Student: The target is an ArsR-family transcriptional regulator from Synechococcus elongatus: MTQPSPTTNCQSPLTLDPAIALQAMADPLRLQVLNLLSKQELCVCDLCDRLQVKQPKLSFHLRQLREAGLIQARPQGRWTYYSLCPSRFAALQVWLQRFSQAQPAIADCCQD

The starting antibody Fv, with each chain numbered sequentially, is: VH: QVQLQESGPGLVAPSQSLSITCTVSGFSLSLYDVNWVRQPPGKGLEWLGMIWGLGMTYYNSALKSRLSISKDNSKSQVFLKMNSLHTDDTARYYCAREDKNRMAYWGQGTTLTVSS VL: DIVLTQSPASLSASVGETVTITCRASGNLKKRLAWYQQKQGKSPQLLVYSASNLEDGVPSRFSGSGSGTQYSLKINSLQPEDFGSYYCQHDDVTSITFGGGTKLEIK

A model of the two together, with the target as the first chain:
Amino acid sequence: MTQPSPTTNCQSPLTLDPAIALQAMADPLRLQVLNLLSKQELCVCDLCDRLQVKQPKLSFHLRQLREAGLIQARPQGRWTYYSLCPSRFAALQVWLQRFSQAQPAIADCCQD
Amino acid sequence: QVQLQESGPGLVAPSQSLSITCTVSGFSLSLYDVNWVRQPPGKGLEWLGMIWGLGMTYYNSALKSRLSISKDNSKSQVFLKMNSLHTDDTARYYCAREDKNRMAYWGQGTTLTVSS
Amino acid sequence: DIVLTQSPASLSASVGETVTITCRASGNLKKRLAWYQQKQGKSPQLLVYSASNLEDGVPSRFSGSGSGTQYSLKINSLQPEDFGSYYCQHDDVTSITFGGGTKLEIK
Repeated sequence: MTQPSPTTNCQSPLTLDPAIALQAMADPLRLQVLNLLSKQELCVCDLCDRLQVKQPKLSFHLRQLREAGLIQARPQGRWTYYSLCPSRFAALQVWLQRFSQAQPAIADCCQD
Repeated sequence: QVQLQESGPGLVAPSQSLSITCTVSGFSLSLYDVNWVRQPPGKGLEWLGMIWGLGMTYYNSALKSRLSISKDNSKSQVFLKMNSLHTDDTARYYCAREDKNRMAYWGQGTTLTVSS
Repeated sequence: DIVLTQSPASLSASVGETVTITCRASGNLKKRLAWYQQKQGKSPQLLVYSASNLEDGVPSRFSGSGSGTQYSLKINSLQPEDFGSYYCQHDDVTSITFGGGTKLEIK
């Protein structure tokens, strides 16, 4: 009775490790890949053309993002399409809120 | 508040170059994409190009050989340069911020007239 | 490159009528289509994004629909302030295309 929509290959947001996710995003090219994929699912060829990079360099970065669970791969025929895993980003967003909503207490002066 | 404001020379002779500045406020240029769009008098909107927050640029393929978009994040300014001007380049030039696949924030535009 | 063809190019209608403007594409837009209104002498204003999502502050008499290569903007119960030009726009990720526009005149 409760079968969800067709699932993606994305990992559960409950398994998100913020350190792994942040490390995977900490690269200008990987951020640009994420920006492209925020607009549309794209194959490796499309990504290479739009980013002006060669496929071996791009494939390395796609692997880093995929192993961190931030993007997923969907084979279709001879092509592999990549898309974001939005629920993983939502989990990261929730985690970041602890910092953006902080109301730090006033500290006492350090004494001898 | 998010604001964009274009400024340019107003009148330029054919064959010269155009430089228009979009000055922004209320947001960081490193976090948002900015598009350039023009509109000739009595005609429709024509996309010229964009610059991403991270610095990648993309151009209208028909105009690419004459266009250059750059920015200075610290001055909150985006620059549009166009070479080899024709009278057909007479138009109102807009900058607009893209956010979540939409251009919700537009400048008021600046008019360029290309005339002898 | 995607080509957007708007129809009609111009349209006259009376206050209270319902009008529909169409945008036909040369390829699948995957619902990456926006609609803008431009009143004379003003900057364009976003009405609809992602084919059917109404921008905040836009009256509910505006609605967008469509998929694939066929998209429409519908204006129910036309008001005097709705005159002006309307543009569809496709975002092909790293390039943007506008339709040729539709001029709406109120009788």

Tutor: Every structure and binding effect here is a computer prediction, with nothing measured.

Student: For the first step, I'm thinking about VH D33P. Is it worth it?

Tutor: Probably, yes. A large gain in binding is predicted. VH D33, in CDR-H1, forms a salt bridge with the target's K39, whereas proline makes no lasting contact. VH W52 and VL D91 now pack against K39, although VL R32 brings a like charge near it and VL V93 loses contact with the target's R50. The new packing around the lysine may outweigh those losses. This becomes the baseline.

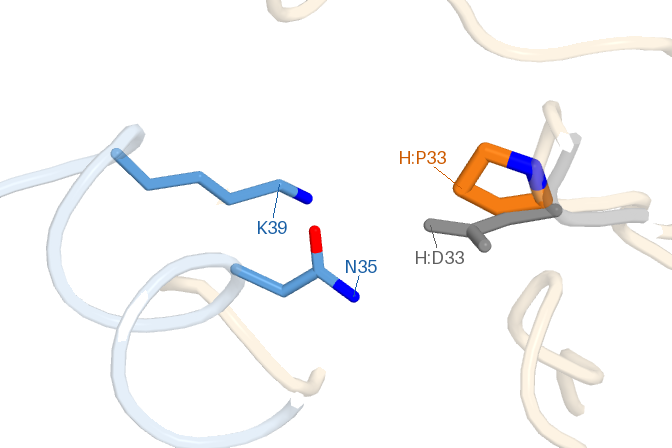
VH D33P near target N35 and K39, with the old side chain gray, the new one orange and target residues blue. Throughout, dashed lines are the polar contacts of just the one model drawn; a bond that most other predictions lack is treated as absent in the text.

Student: Does VH L54T make the binder stickier?

Tutor: No, it is predicted to be far less sticky. VH L54, in CDR-H2, rests against L31 and Q32 on a target helix, and the variant has no reliable placement on the target. Threonine is shorter and more polar, and may not make up for leucine's packing in this background. The baseline stays.

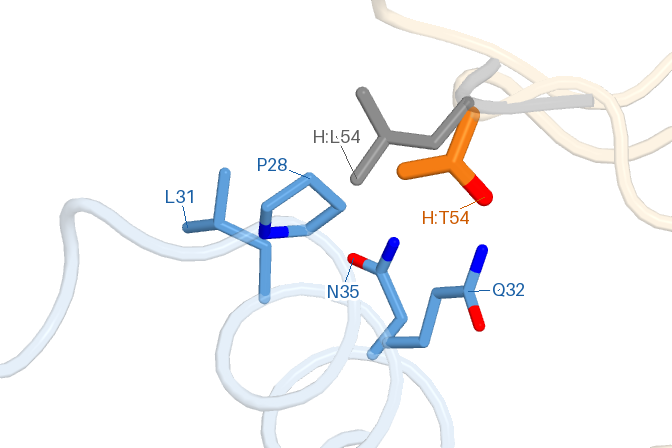
VH L54T overlaid on the baseline pose, near target L31 and Q32.

Student: True or false: VH L54Y/VH E98Y/VL T94Y binds less tightly than the baseline.

Tutor: True, much less tightly by prediction, with no dependable binding geometry. Besides replacing that leucine, it removes the salt bridge from VH E98, in CDR-H3, to target K39, and replaces VL T94, in CDR-L3, which hydrogen-bonds to target R50. The bulky tyrosines may crowd the interface, but their effects can't be separated.

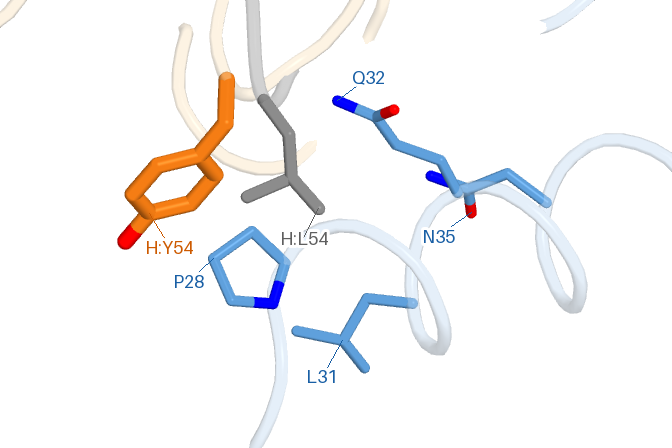
VH L54Y overlaid on the baseline pose, near target L31 and Q32.

Student: Would VH Y58A/VH N101F/VL K30N be worth making?

Tutor: Probably not; binding is predicted to fall, and the binder sits differently. VH Y58, in CDR-H2, lies against target R50 and hydrogen-bonds to its backbone, and alanine keeps neither contact. VH N101 only grazes target K39, while phenylalanine nestles against the target's L36, K39, L42 and R50. In CDR-L1, VL K30N trades a faint contact with target Q40 for one with Q52. The new aromatic packing apparently can't offset the other changes.

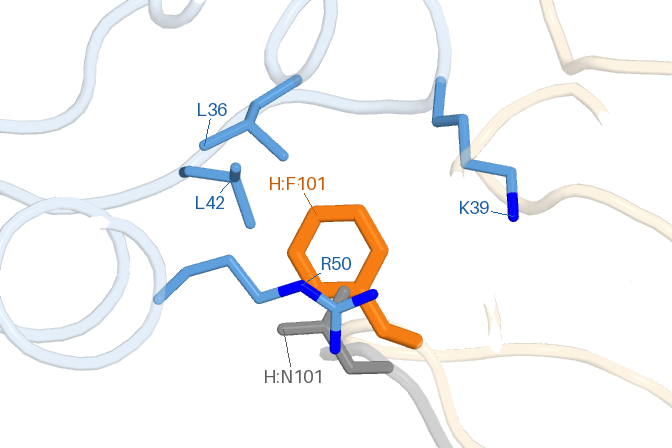
VH N101F near target L36, K39, L42 and R50, with the old binder overlaid on the new pose.

Student: Is the binder stickier with VH Y58T/VL D92G?

Tutor: No, its predicted hold is far weaker, and its position becomes uncertain. Both original residues hydrogen-bond to target R50, VL D92 through its backbone. Threonine lacks tyrosine's reach, and glycine keeps the backbone groups but may loosen CDR-L3. Either could weaken the grip on R50.

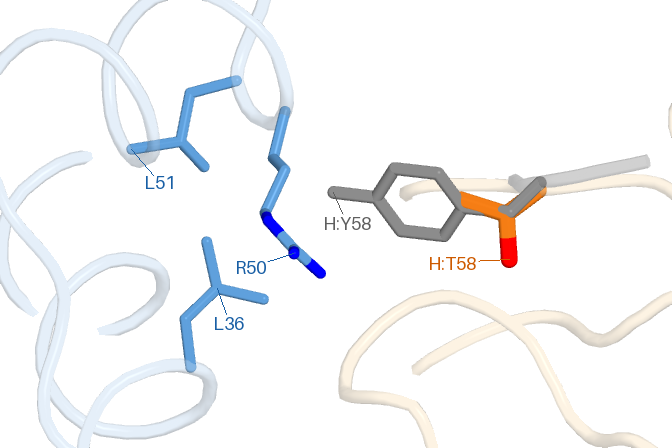
VH Y58T near target L36, R50 and L51.

Student: True or false: VL K30S/VL V93L weakens binding.

Tutor: True, the predicted loss is large, and no clear pose emerges. VL K30 only brushes the target, but VL V93, in CDR-L3, fits against the target's L36, K39 and Q40 and makes a backbone hydrogen bond to K39. Leucine is also hydrophobic, yet its longer shape may not fit there. That is an inference, since both positions change.

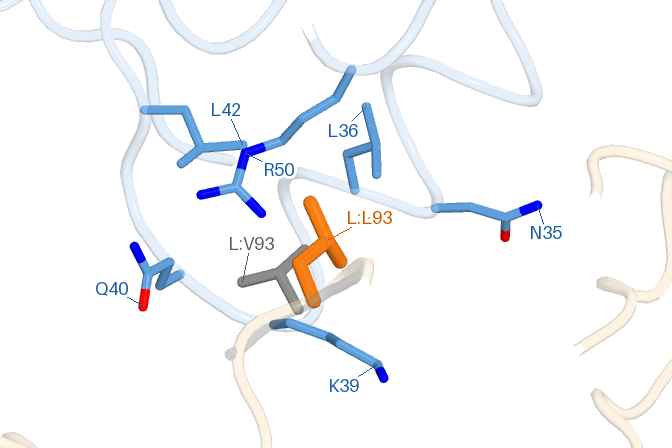
VL V93L overlaid on the baseline pose, near target L36, K39 and Q40.

Student: How about VH M56Q/VL V93P? Worth trying?

Tutor: Probably not; a steep drop is predicted, with no trustworthy pose. VH M56, in CDR-H2, lies against the target's Q32 and L51, and polar glutamine is a less natural partner for leucine. Proline at VL 93 has no backbone NH and restricts the loop, which could disturb the hydrogen bond to target K39.

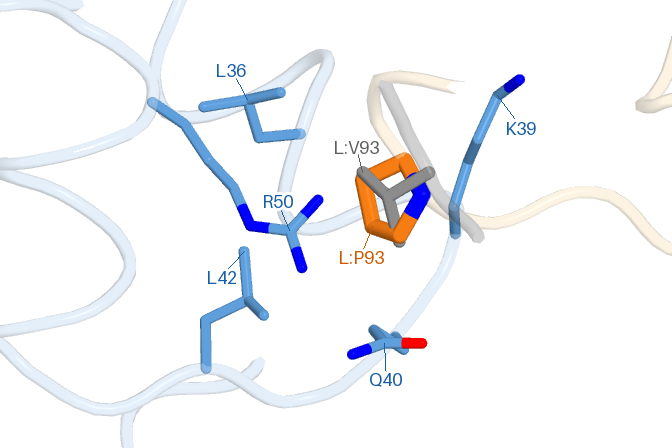
VL V93P near target L36, K39 and Q40.

Student: Does VH M56R/VL D91G give a stickier binder?

Tutor: No, a far less sticky one is expected, and its placement is unresolved. VL D91, in CDR-L3, packs against target K39 and forms a salt bridge with it, which glycine cannot do. Arginine at VH 56 would bring positive charge toward target L51 and neighboring R50. Both seem poorly matched to this surface.

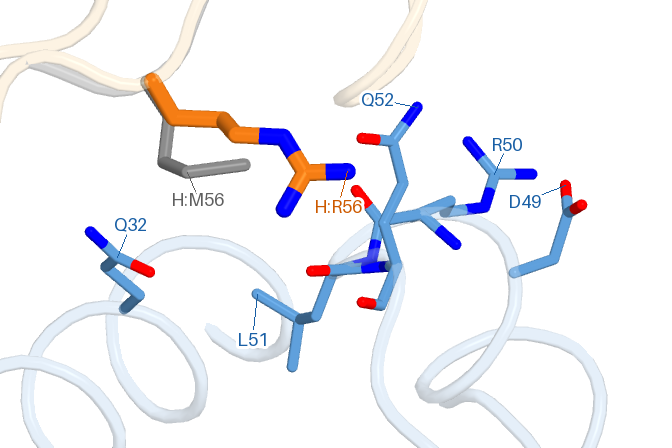
VH M56R overlaid on the baseline pose, near target Q32, R50 and L51.

Student: True or false: VH M56S/VL K30N binds more weakly than the baseline.

Tutor: True, far more weakly in the prediction, which finds no convincing pose. Serine is probably too small to cover the target's Q32 and L51 as methionine does. VL K30 contributes little direct contact, so VH M56S is the likelier cause, though it isn't isolated.

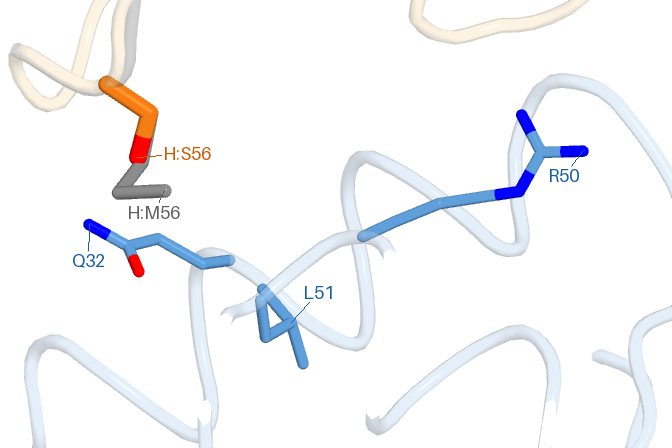
VH M56S overlaid on the baseline pose, near target Q32 and L51.

Student: Is VH E98L/VL V93I/VL T94D worth a try?

Tutor: Probably not; predicted binding falls sharply and the pose becomes unreliable. Leucine can't replace VH E98's salt bridge to target K39, and isoleucine adds bulk at VL 93. Aspartate at VL 94 might seem a good match for target R50, but any attraction fails to rescue this combination.

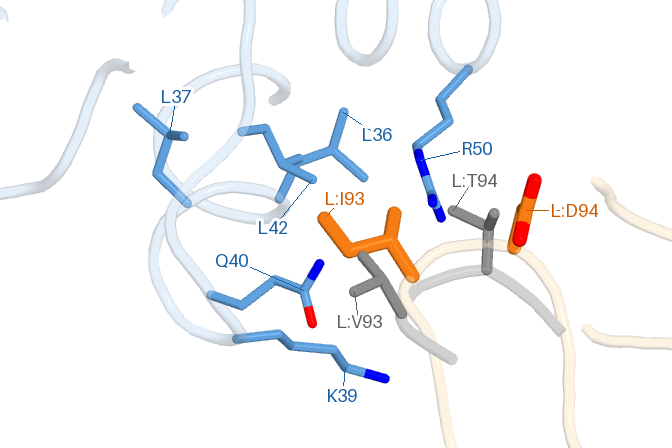
VL V93I/VL T94D overlaid on the baseline pose, near target L36, K39 and R50.

Student: Would VH L54G/VL R32Y/VL T94N stick better?

Tutor: No, it is modelled as much less sticky, with no well-defined pose. VL R32, in CDR-L1, lies along target K39 and hydrogen-bonds to its backbone. Tyrosine removes the like charge but may sacrifice that bond. Glycine leaves no side chain at VH 54 to meet target L31 and Q32, and asparagine reshapes the contact with target R50. Any of them could be responsible.

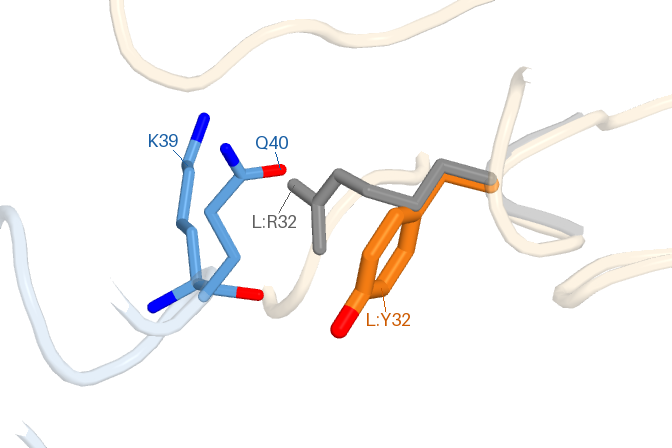
VL R32Y overlaid on the baseline pose, near target K39 and Q40.

Student: True or false: VL T94S alone binds less tightly than the baseline.

Tutor: True, a large loss is predicted, again without a dependable pose. VL T94 both hydrogen-bonds to target R50 and presses against it. Serine keeps the hydroxyl but lacks the methyl group, which suggests that threonine's branched shape matters, for packing or for holding the loop. It may also help explain the other losses involving this position.

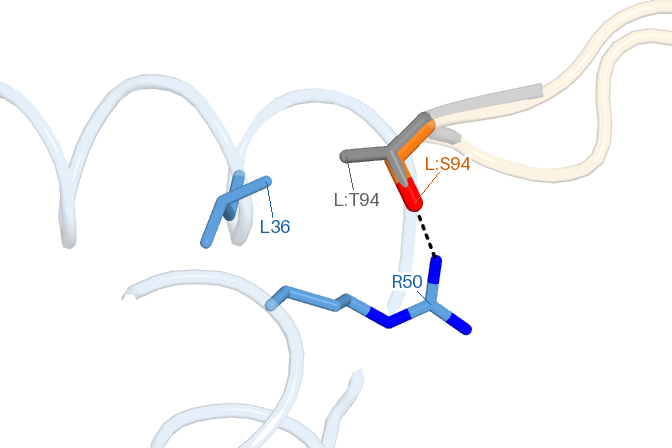
VL T94S near target L36 and R50.

Student: I'm considering VH M56F/VL V93I/VL T94D. Worth it?

Tutor: Probably not; binding is expected to drop heavily, and the binder's position is unclear. Phenylalanine keeps VH 56 hydrophobic beside target Q32 and L51. The VL pair, which alters contacts with target K39 and R50, also appears in an earlier loss with VH E98 replaced. Here that glutamate is intact, so suspicion falls on the pair.

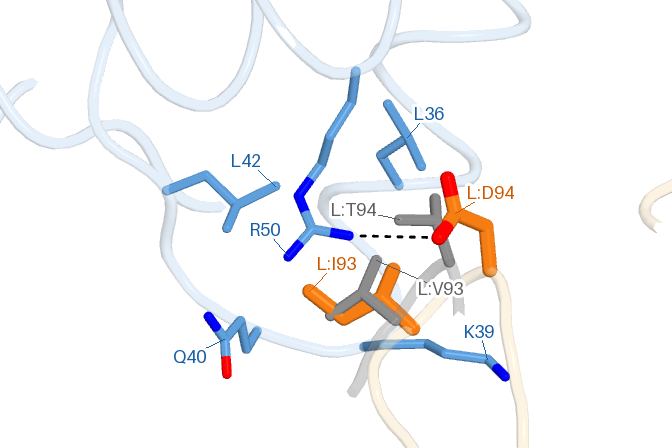
VL V93I/VL T94D near target L36, K39 and R50.

Student: Does VH Y58Q/VH E98L/VL V93I add stickiness?

Tutor: No, it is predicted to be far less sticky, with no credible pose. Glutamine can hydrogen-bond but lacks the ring that VH Y58 lays against target R50. VH E98's salt bridge to target K39 also goes, so this says little about the extra bulk at VL 93 on its own.

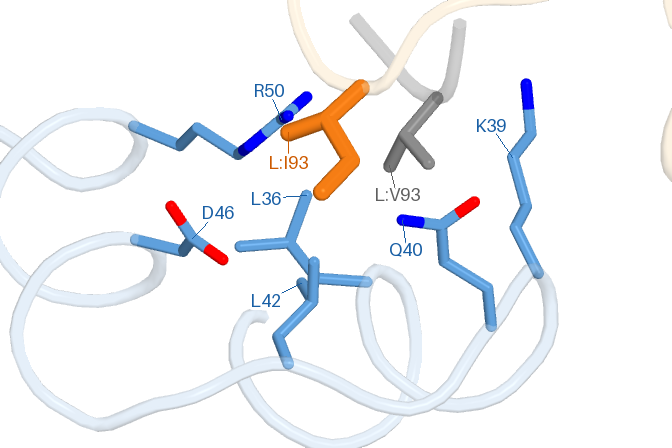
VL V93I overlaid on the baseline pose, near target L36, K39 and Q40.

Student: True or false: VH Y58S/VL T94G loosens the binder's hold.

Tutor: True, the computed hold is much looser and the pose uncertain. Both original residues pack against target R50 and hydrogen-bond to it. Serine and glycine are probably too small to keep that arginine enclosed. The baseline still carries only VH D33P.

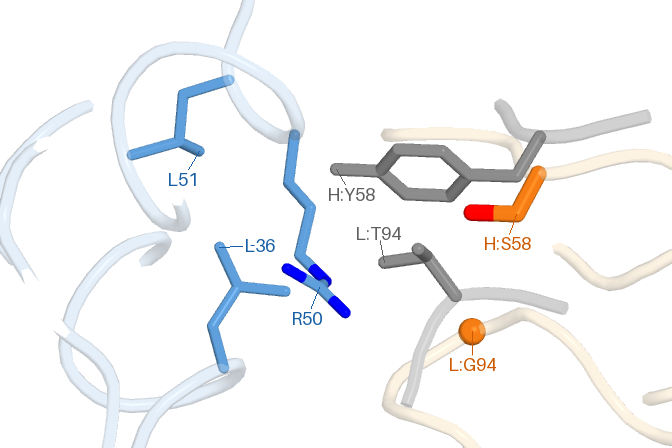
VH Y58S/VL T94G near target L36, R50 and L51.

Student: Would VH M56F/VH K100G be worthwhile?

Tutor: Probably, yes. Binding is predicted to improve. Phenylalanine at VH 56 keeps the contact with target Q32, though not L51, and VH W52 picks up packing against Q32. VH K100, in CDR-H3, has no stable target contact, while glycine just brushes target K39. Better packing around Q32 or less positive charge near K39 could explain the gain. Both substitutions enter the baseline, and the result supports blaming the VL pair for the earlier loss with VH M56F.

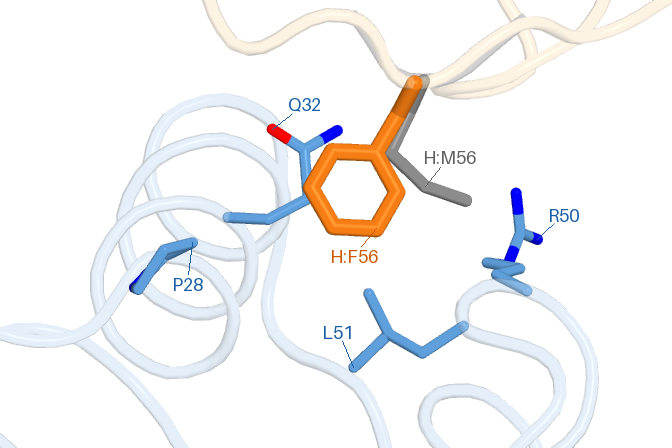
VH M56F near target Q32, R50 and L51.

Student: Does VH S30A/VH W52F/VH L54T make this baseline stickier?

Tutor: Yes, it is predicted to be stickier. VH 30, in CDR-H1, has no persistent target contact before or after. In CDR-H2, phenylalanine at VH 52 keeps tryptophan's contacts with target Q32 and N35 but gives up L36 and K39. VH T54 still rests against target L31 and Q32 and adds a hydrogen bond to Q32, as does VH Y58.

VH L54T alone brings a large predicted loss in the earlier background, so its effect seems to depend on the other substitutions. Perhaps the smaller ring at VH 52 lets the loop settle around Q32, but no single change can take the credit. All three are kept.

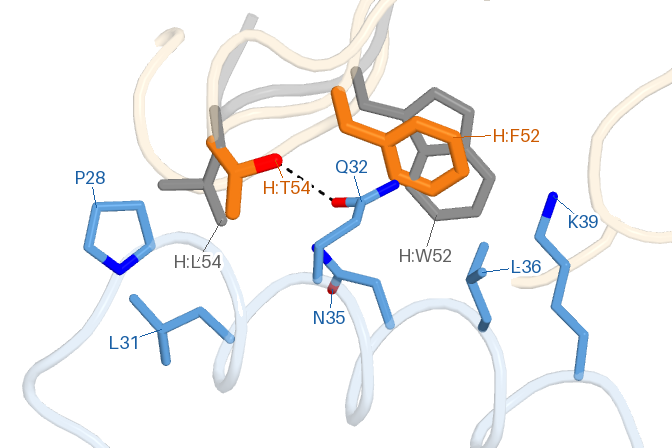
VH W52F/VH L54T near target L31, Q32, N35, L36 and K39.

Student: Which design is best overall?

Tutor: This last one, with VH S30A/D33P/W52F/L54T/M56F/K100G and an unchanged VL. It is predicted to bind far better than the start, though the interface is modelled with only moderate confidence.

Its sequence is: VH: QVQLQESGPGLVAPSQSLSITCTVSGFSLALYPVNWVRQPPGKGLEWLGMIFGTGFTYYNSALKSRLSISKDNSKSQVFLKMNSLHTDDTARYYCAREDGNRMAYWGQGTTLTVSS VL: DIVLTQSPASLSASVGETVTITCRASGNLKKRLAWYQQKQGKSPQLLVYSASNLEDGVPSRFSGSGSGTQYSLKINSLQPEDFGSYYCQHDDVTSITFGGGTKLEIK

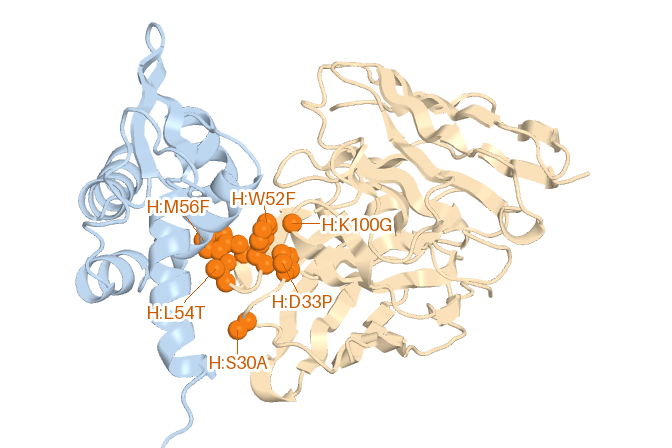
The whole final complex, with the target pale blue, the binder pale orange and side chains that differ from the start as orange spheres.

Student: So what does this target want from a binder?

Tutor: The predictions favor a close fit around the target's Q32, K39 and R50. Around Q32, they favor phenylalanines at VH 52 and VH 56, the latter again reaching target L51 in the final design, together with hydrogen bonds from VH T54 and VH Y58. That threonine is favored only in combination.

For target K39, they favor acidic side chains at VH 98 and VL 91, with compact, hydrophobic VL V93 alongside. Not every salt bridge needs keeping, since proline does better than aspartate at VH 33. For target R50, they favor the ring and hydroxyl of VH Y58, the backbone of VL D92 and the branched side chain of VL T94.

They argue against replacing VL T94, even with serine. With less certainty, because these substitutions come in groups, they also disfavor polar or charged residues at VH 56, smaller ones at VH 58, extra bulk or proline at VL 93, and losing the charge at VH 98 or VL 91.